# Mutating an antibody Fv against Ubiquitin-like protein 1

The target was Ubiquitin-like protein 1: MLIKVKTLTGKEIELDIDPNDKVSRIKERVEEKEGIPPSQQRLIYAGKQMADDKNAESYHLEGGSVLHLVLALRGGSC

The starting Fv's heavy chain (HC) and light chain (LC), each numbered sequentially, were: VH: EVQLVQSGAEVKKPGSSVKVSCKASGGTISKYYISWVRQAPGQGLEWMGGILAAVGWANYAQKFQGRVTITADESTSTAYMELSSLRSEDTAVYYCARSEYLGGPFEIWGQGTLVTVSS VL: NFMLTQPHSVSESPGKTVTISCTRSSGSIGSTYVYWYQQRPGSAPTTVIYRNNLRPSGVPDRFSGSIDSSSNSASLTISGLKTEDEADYYCQSSDSDDDIYVFGGGTKLTVL

Modelled complex:
Amino acid sequence: MLIKVKTLTGKEIELDIDPNDKVSRIKERVEEKEGIPPSQQRLIYAGKQMADDKNAESYHLEGGSVLHLVLALRGGSC
Amino acid sequence: EVQLVQSGAEVKKPGSSVKVSCKASGGTISKYYISWVRQAPGQGLEWMGGILAAVGWANYAQKFQGRVTITADESTSTAYMELSSLRSEDTAVYYCARSEYLGGPFEIWGQGTLVTVSS
Amino acid sequence: NFMLTQPHSVSESPGKTVTISCTRSSGSIGSTYVYWYQQRPGSAPTTVIYRNNLRPSGVPDRFSGSIDSSSNSASLTISGLKTEDEADYYCQSSDSDDDIYVFGGGTKLTVL
């Protein structure tokens, strides 16, 4: 199924996912396209954060679903 | 210049609820993280939770989970915090604060709202 | 979840240097950024250090921040102390796994 991942800046990323794909796999697909590590990603659907160990089907994702990508800032002291 | 303007002081009875508002004047809340931080008299700062209004995503400190509800109205640029089942130890000044991103600093603070819980 | 521990109070004379510690109870202090806030009585807090060691515009360069991995702590250092620096100071960090914020207990700075 084709879904969209949207950032707060309005950028949209299209992904072709399987209903059995885990959220962790979706974050890897985002990394492949955008270079953002999954650990910095938060995927929000219908106002709720998606858990890495759940699959797309458990969130009732369908073609045309829009996920929101929120980035979390990690510590980076040298 | 952006300011966060909060609703006025409130006096509440134990067991009731309070809803405090936080309006962005001269700006928006839509792409910002709005947090609620309280301070009991003579005590330190305590983060309660926050909301990212554009996404409709709220998260809460574990201590307040189940008692606090944080919402936002993008059309009025206003965030709300509702705390239920009030007790005397909930007497505090309640601040809203804005950050540009999750994990970022609270760069803009509201003036605070005193909520007094007394019988 | 973790705690940030600060000394309850510190004092020092005008013109001297003070350091306020902020010790993390579990997990690495370097795993997330540390922020520092100043709060004067009756006022909301203001940011004086962000991302461990950076100053916002308008904050004097006598304010500095640092991280010490060996003691698992952050520090706020104020040199050339002025009476206007008398305030409460809070460190703040976050837990990247739970997306929560944690404040230190606060330190009352007295300039004698």
């Amino acid at each position: 199924m084709l879904i969209k991942v949207k950032t707060l800046t309005g950028k949209e990323i299209e992904l072709d996912i399987d209903p059995n794909d885990k959220v962790s796999r979706i974050k890897e697909r985002v990394e492949e396209k955008e270079g953002i590590p999954p650990s910095q990603q938060r995927l929000i659907y219908a106002g709720k954060q998606m858990a890495d160990d759940k699959n797309a089907e458990s969130y009732h994702l369908e073609g045309g679903s829009v996920l929101h990508l929120v980035l979390a800032l990690r510590g980076g002291s040298c | 210049e952006v300011q966060l303007v909060q609703s006025g002081a409130e006096v509440k009875k134990p067991g009731s609820s309070v809803k405090v508002s936080c309006k962005a004047s001269g700006g928006t809340i839509s792409k910002y993280y709005i947090s609620w931080v309280r301070q009991a008299p003579g005590q330190g700062l305590e983060w309660m939770g926050g909301i990212l209004a554009a996404v409709g995503w709220a998260n809460y400190a574990q201590k307040f989970q189940g008692r606090v509800t944080i919402t936002a109205d993008e059309s009025t640029s206003t965030a709300y915090m509702e705390l239920s089942s009030l007790r005397s130890e909930d007497t505090a000044v309640y601040y809203c604060a804005r950050s540009e991103y999750l994990g970022g600093p609270f760069e803009i603070w509201g003036q605070g709202t005193l909520v007094t819980v007394s019988s | 979840n973790f705690m940030l521990t600060q000394p309850h109070s510190v004092s020092e004379s005008p013109g001297k240097t003070v350091t306020i510690s902020c010790t993390r109870s579990s997990g690495s202090i370097g795993s997330t950024y540390v922020y520092w806030y100043q709060q004067r009585p009756g006022s909301a807090p203001t940011t004086v250090i962000y991302r461990n060691n950076l100053r916002p515009s308008g904050v004097p360069d006598r304010f500095s921040g640092s991280i010490d991995s060996s003691s698992n702590s952050a520090s706020l250092t104020i040199s050339g102390l002025k009476t206007e620096d008398e305030a409460d100071y809070y460190c703040q960090s976050s837990d990247s796994d739970d997306d929560i914020y944690v404040f230190g207990g606060g330190t009352k700075l007295t300039v004698l």

All structures and binding effects were computed, not measured.

1. The first candidate carried threonine in place of LC Asn52, a CDR-L2 residue with no consistent contact with the target. Predicted binding was essentially unchanged, so the starting design remained the reference, the best design so far. Threonine found no lasting partner either, probably because the position lay outside the interface.

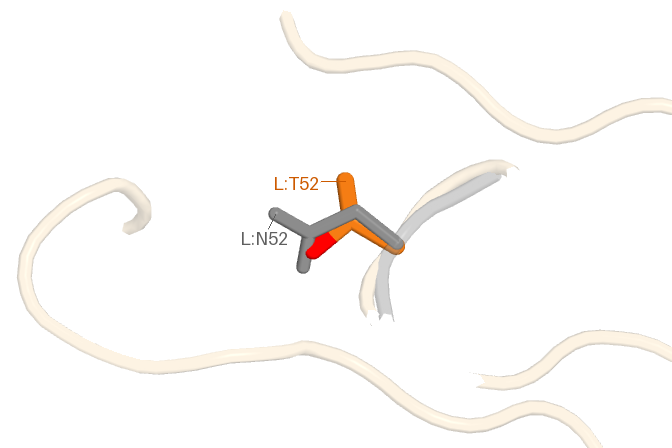
Threonine in place of LC Asn52, with the old binder overlaid on the new pose; old side chains are gray, new ones orange and target residues blue, though none is near enough to appear here. The close-ups each come from a single predicted structure, whose polar contacts are dashed; the text counts only contacts that most of the models share.

2. In CDR-H3 came leucine in place of HC Tyr101, which rested against target Leu73, and tryptophan in place of HC Leu102, which had no regular partner. The pair was predicted to be neutral and was not kept. The modelled pose was too uncertain to explain why.

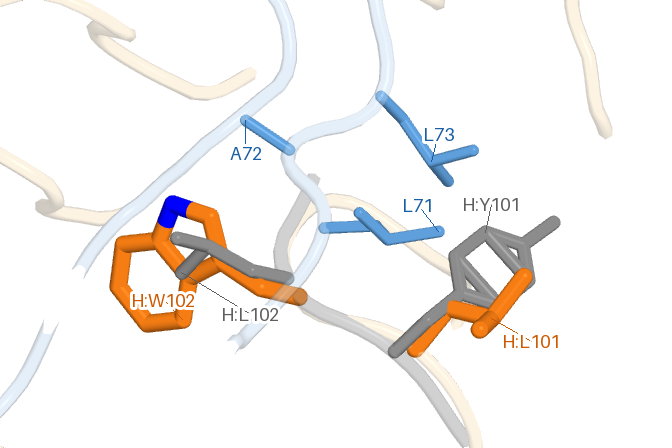
Leucine and tryptophan in place of HC Tyr101 and Leu102, with target Leu71, Ala72 and Leu73.

3. This candidate combined glutamate in place of LC Thr32 (CDR-L1), which grazed target Gly75, with glycine in place of LC Ser96 (CDR-L3), which lightly touched target Arg42 and Arg74. It ranked higher and became the reference. LC Glu32 formed a salt bridge with target Arg74 and a backbone hydrogen bond with Gly75, while the LC Gly96 backbone bonded to target Arg42. LC Asp97 also paired with target Arg74, and HC Leu102 met target Ala72. Better pairing with the arginines probably helped, though neither mutation was tested alone.

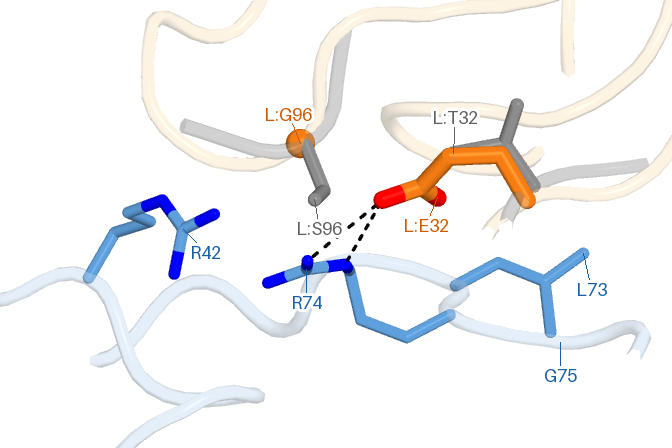
Glutamate and glycine in place of LC Thr32 and Ser96, with target Arg42, Arg74 and Gly75.

4. Glutamate in place of LC Asp97 lengthened a CDR-L3 side chain that was salt-bridged to target Arg74. The candidate ranked about level, and the reference stood. Glutamate held no stable contact, suggesting that this particular bridge contributed little.

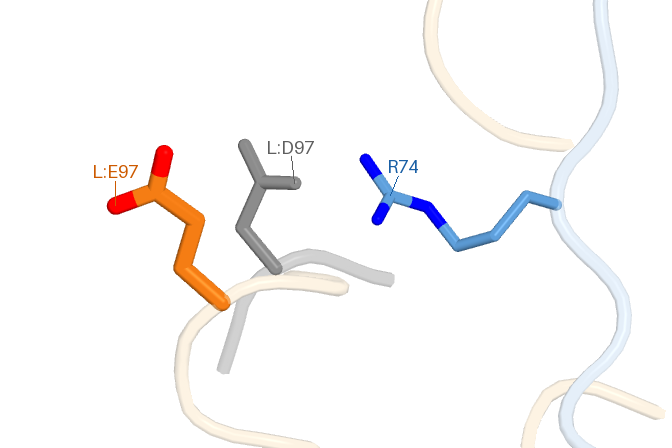
Glutamate in place of LC Asp97, with target Arg74.

5. In CDR-H2, tyrosine went in place of HC Val55, which lay against target His68. Predicted binding was weaker, so valine stayed. No reliable pose emerged, but the aromatic ring may have been too bulky for the space.

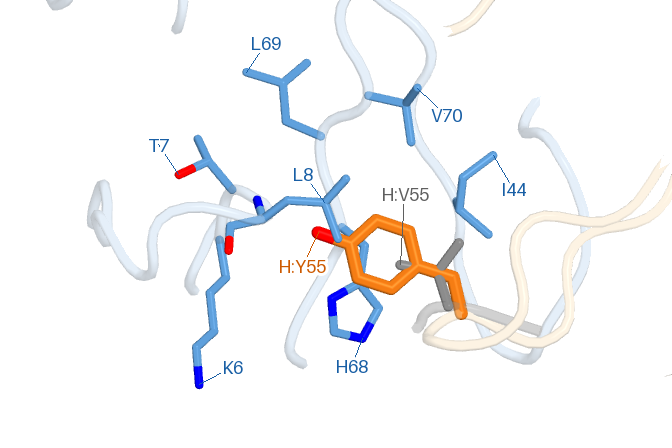
Tyrosine in place of HC Val55, with target Leu8, Ile44, His68 and Val70.

6. Tyrosine was tried in place of LC Asp99, a CDR-L3 residue that leaned on target Arg42 and formed a salt bridge with it. The mutation was predicted to be strongly deleterious and was dropped. Its contacts could not be modelled with confidence, but losing the negative charge beside the arginine was a plausible cause.

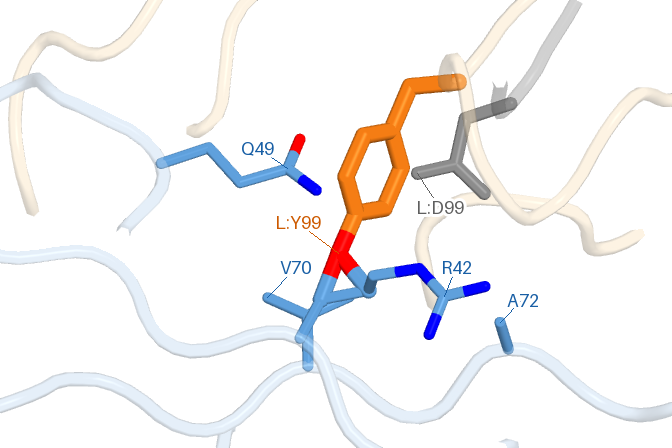
Tyrosine in place of LC Asp99, with target Arg42, Gln49, Val70 and Ala72.

7. Next came tyrosine in place of LC Ser31, which brushed target Gly75 from CDR-L1. Predicted binding hardly moved, and serine was retained. The tyrosine hydrogen-bonded to Gly75, but backbone to backbone, so its ring apparently added little.

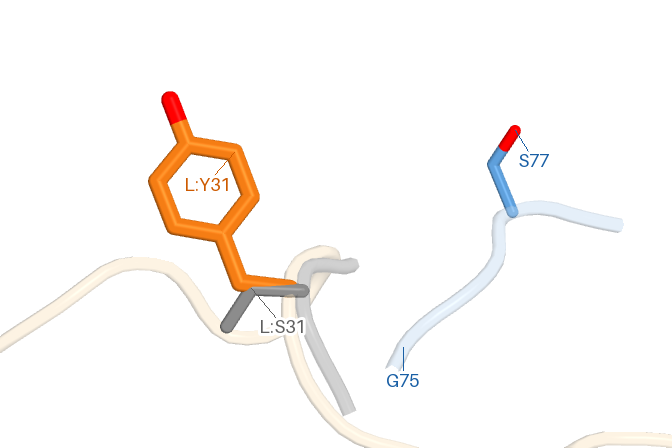
Tyrosine in place of LC Ser31, with target Gly75 and Ser77.

8. Phenylalanine in place of HC Trp57 (CDR-H2) was paired with asparagine in place of LC Glu32. The tryptophan had covered target Arg42, Ile44 and Gln49, and the glutamate had bonded to target Arg74 and Gly75. The combination was predicted to be neutral and was not adopted. Phenylalanine kept only Ile44, asparagine just skimmed Gly75, and contacts from HC Leu52, HC Leu102 and LC Gly96 to target Leu8, Ala72 and Arg42, respectively, disappeared. New interactions may have compensated: HC Tyr101 reached target Leu71, while target Arg42 gained packing from HC Leu102 and a salt bridge from LC Asp98.

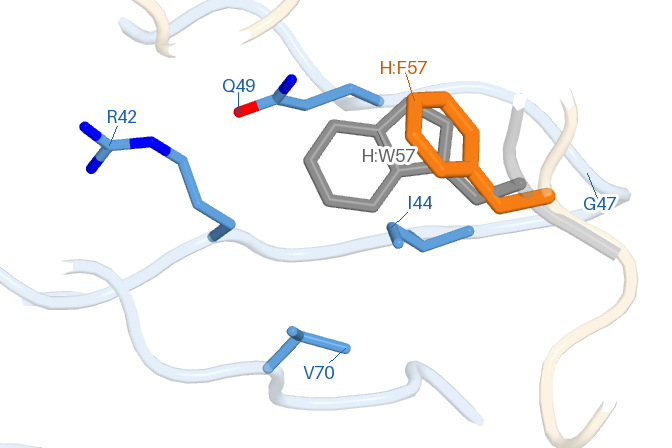
Phenylalanine in place of HC Trp57, with target Arg42, Ile44 and Gln49.

9. Valine in place of HC Trp57 put a small, branched side chain where the indole had spanned target Arg42, Ile44 and Gln49. This candidate ranked far lower and was discarded. Its pose was uncertain, but valine was probably too short to cover that surface.

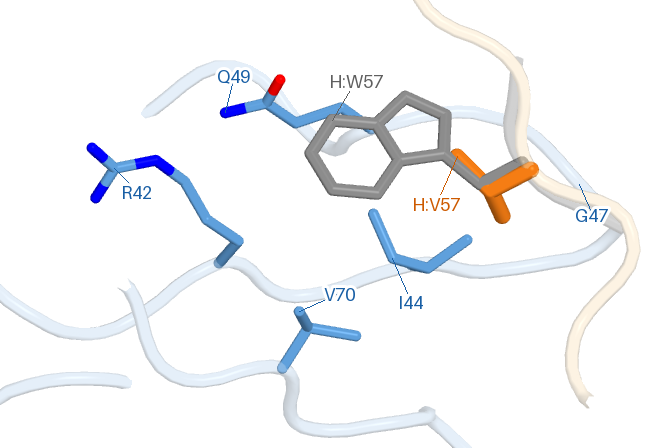
Valine in place of HC Trp57, overlaid on the reference pose, with target Arg42, Ile44 and Gln49.

10. Isoleucine in place of HC Leu52 reshaped a CDR-H2 side chain nestled against target Leu8 and Val70. Predicted binding improved, making this the new reference. Isoleucine kept both partners, and nearby HC Val55 now reached target Val70 too. Branching closer to the backbone may have given a snugger fit to this hydrophobic patch.

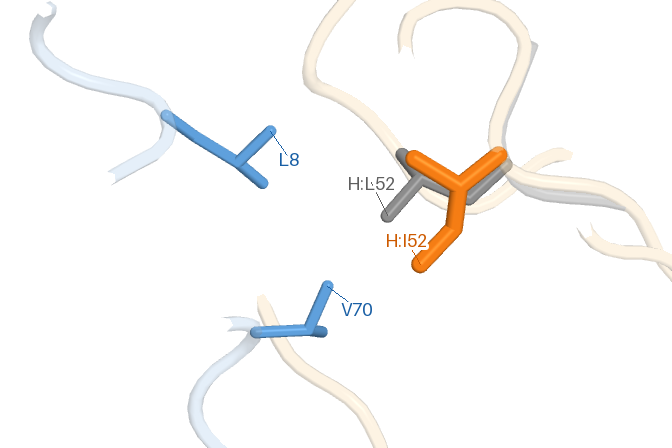
Isoleucine in place of HC Leu52, with target Leu8 and Val70.

11. Isoleucine was placed in CDR-L3 in place of LC Asp99, the salt-bridge partner of target Arg42. The candidate ranked worse, and aspartate stayed. Isoleucine scarcely reached the arginine and HC Val55 lost target Val70, although the LC Asp97 backbone gained a hydrogen bond to target Gln49. As with tyrosine, the missing charge was the likely cost.

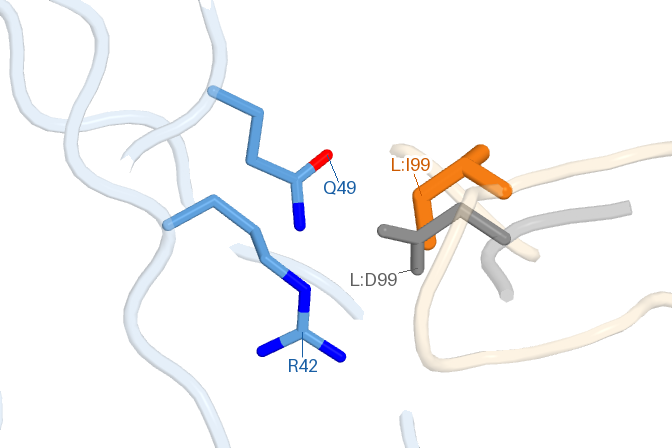
Isoleucine in place of LC Asp99, with target Arg42 and Gln49.

12. Threonine in place of LC Ser31, which grazed target Gly75 and Ser77, accompanied tyrosine in place of LC Asp99, which paired with target Arg42. Predicted binding was greatly reduced, and both were set aside. Threonine made a backbone hydrogen bond with Gly75, while tyrosine hydrogen-bonded to Arg42 and lay against it and target Ala72. Again LC Asp97 gained target Gln49 and HC Val55 lost target Val70. Since tyrosine alone had fared similarly, its uncharged hydroxyl seemed a poor substitute for a carboxylate.

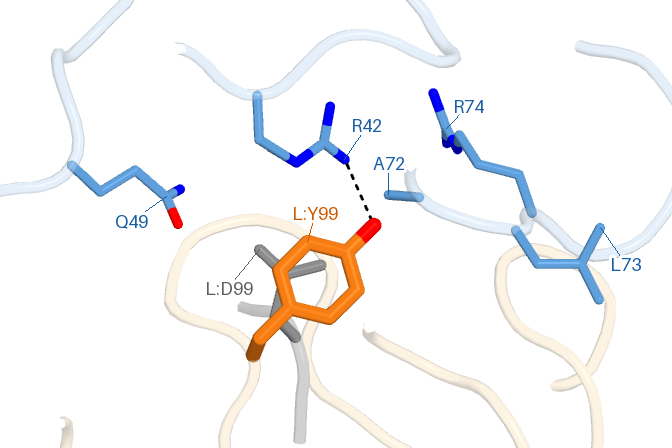
Tyrosine in place of LC Asp99, with target Arg42, Gln49 and Ala72.

13. Threonine in place of LC Ser31 returned, now with arginine in place of LC Glu32. The serine had lightly touched target Gly75 and Ser77, and the glutamate had lain along target Arg74 in a salt bridge. The pair was predicted to be deleterious, leaving the reference as it was. Threonine only brushed Arg74 and Gly75, and the new arginine set a positive charge near Arg74, making repulsion a likely explanation.

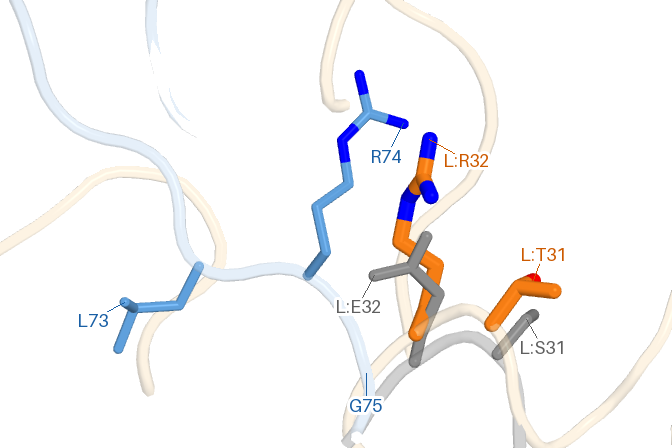
Threonine and arginine in place of LC Ser31 and Glu32, with target Leu73, Arg74 and Gly75.

14. This candidate had phenylalanine in place of HC Trp57, which sat on target Ile44 and Gln49, and serine in place of LC Gly96, whose backbone bonded to target Arg42. It ranked much worse and was not kept. All those contacts survived, and serine added packing and a hydrogen bond with target Arg74, although HC Leu102 lost target Val70. The contacts did not readily explain so large a drop, and neither mutation could be blamed alone.

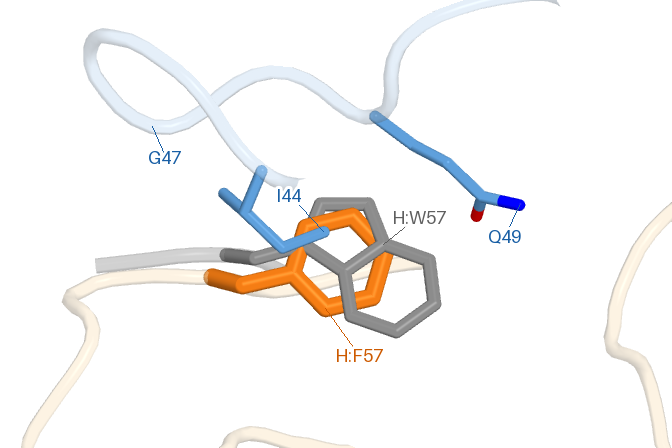
Phenylalanine in place of HC Trp57, with target Ile44, Gly47 and Gln49.

15. Threonine in place of HC Trp57 brought a small polar residue to the site over target Ile44 and Gln49. Predicted binding was far weaker, so tryptophan remained. There was no dependable pose, but the result echoed valine and suggested a need for a broad side chain.

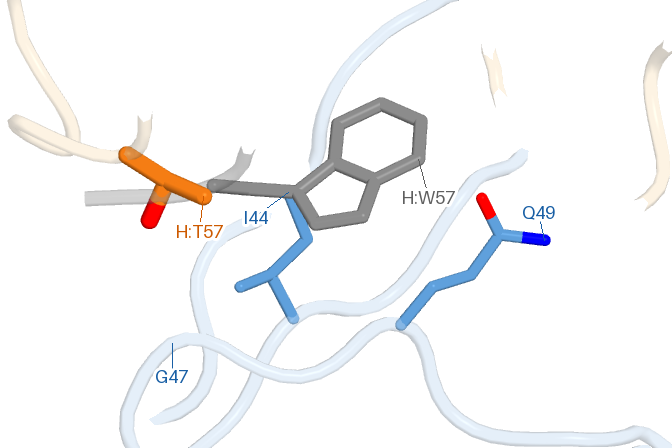
Threonine in place of HC Trp57, with target Ile44, Gly47 and Gln49.

16. Threonine in place of HC Tyr101 removed the CDR-H3 ring that rested on target Leu73. The mutation was predicted to be beneficial and entered the reference. Threonine made only glancing contact with Leu73, so the contacts left the gain unexplained.

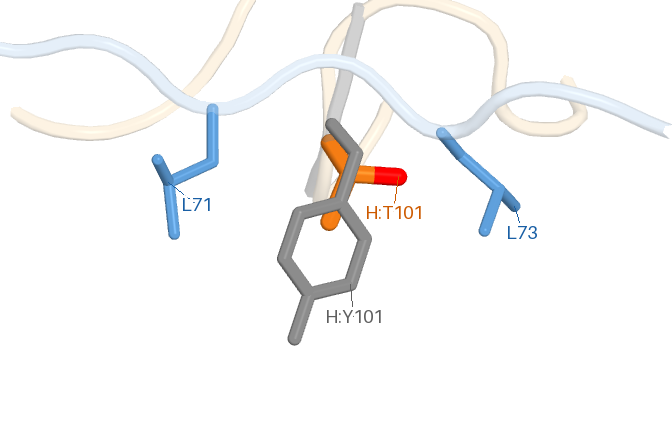
Threonine in place of HC Tyr101, with target Leu71 and Leu73.

17. CDR-L1 received phenylalanine in place of LC Tyr33, which lay along target Leu73, Arg74 and Gly75, and valine in place of LC Tyr35, which just reached Leu73. The candidate ranked lower, and both tyrosines stayed. Phenylalanine kept the old partners and added target Gly76, while valine had no persistent contact. The lost hydroxyls or the reduced bulk at LC position 35 may have mattered, but these effects were not separated.

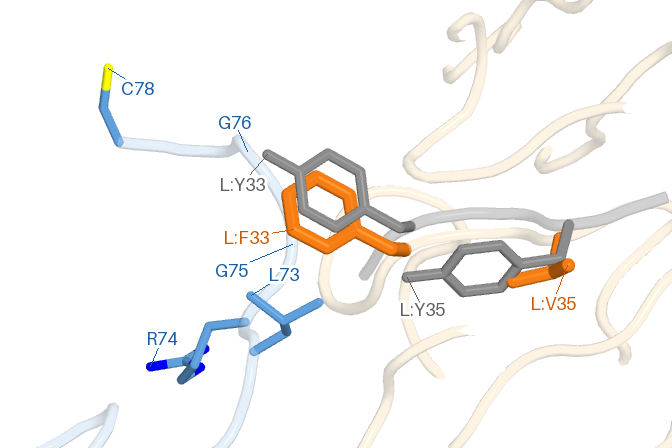
Phenylalanine and valine in place of LC Tyr33 and Tyr35, with target Leu73 through Gly76.

18. Glutamine went in place of LC Gly30, a CDR-L1 residue that skimmed target Gly75 and Gly76. Predicted binding was about the same, and the reference held. Glutamine touched those glycines just as faintly, as might be expected at the rim of an interface.

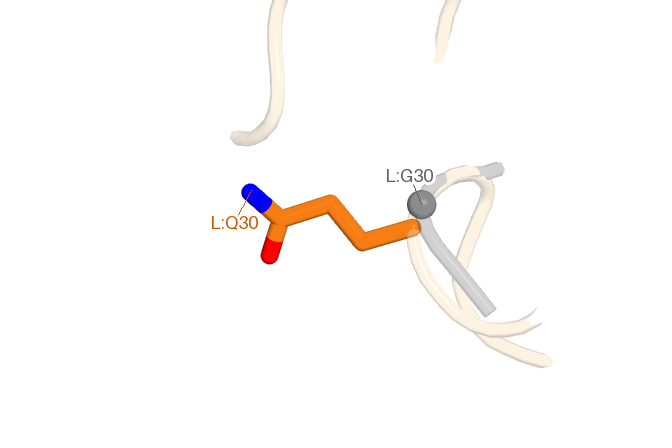
Glutamine in place of LC Gly30, with no target residue near enough to be drawn.

The best design was candidate 16, which carried LC Glu32, LC Gly96, HC Ile52 and HC Thr101. It ranked far higher than the start, and its interface was modelled with confidence.

Its sequence was: VH: EVQLVQSGAEVKKPGSSVKVSCKASGGTISKYYISWVRQAPGQGLEWMGGIIAAVGWANYAQKFQGRVTITADESTSTAYMELSSLRSEDTAVYYCARSETLGGPFEIWGQGTLVTVSS VL: NFMLTQPHSVSESPGKTVTISCTRSSGSIGSEYVYWYQQRPGSAPTTVIYRNNLRPSGVPDRFSGSIDSSSNSASLTISGLKTEDEADYYCQSSDGDDDIYVFGGGTKLTVL

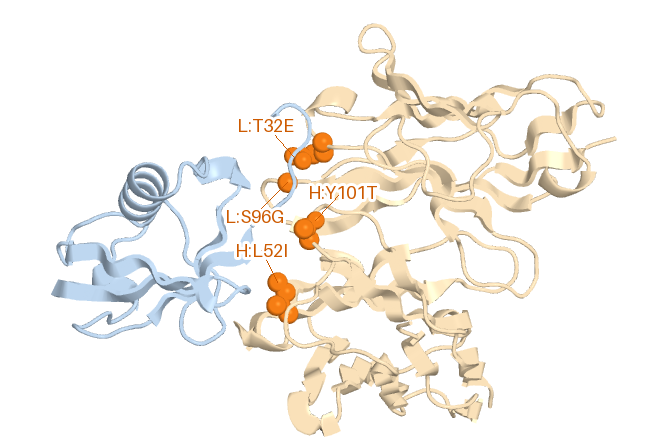
The whole final complex, with the target pale blue, the binder pale orange and side chains that differ from the start as orange spheres.

The predictions favored hydrophobic cover for the target patch around Leu8, Ile44, His68 and Val70. CDR-H2 supplied it through branched HC Ile52, compact HC Val55 and broad, aromatic HC Trp57. Along the target's tail, LC Tyr33 lay against Leu73 through Gly75, while HC Leu102 touched Ala72 and bonded to the Leu73 backbone. Beside it, HC position 101 did better with threonine than with tyrosine.

They also favored acidic partners for the target's arginines, above all LC Asp99 for Arg42. LC Glu32, facing Arg74, was favored jointly with LC Gly96, whose backbone engaged Arg42. Single mutations at LC positions 30, 31, 52 and 97 made little difference. The changes to avoid, by these predictions, were small residues at HC 57, tyrosine at HC 55, loss of the acid at LC 99 and probably a positive charge at LC 32, along with the pairings of HC Phe57 with LC Ser96 and of LC Phe33 with LC Val35.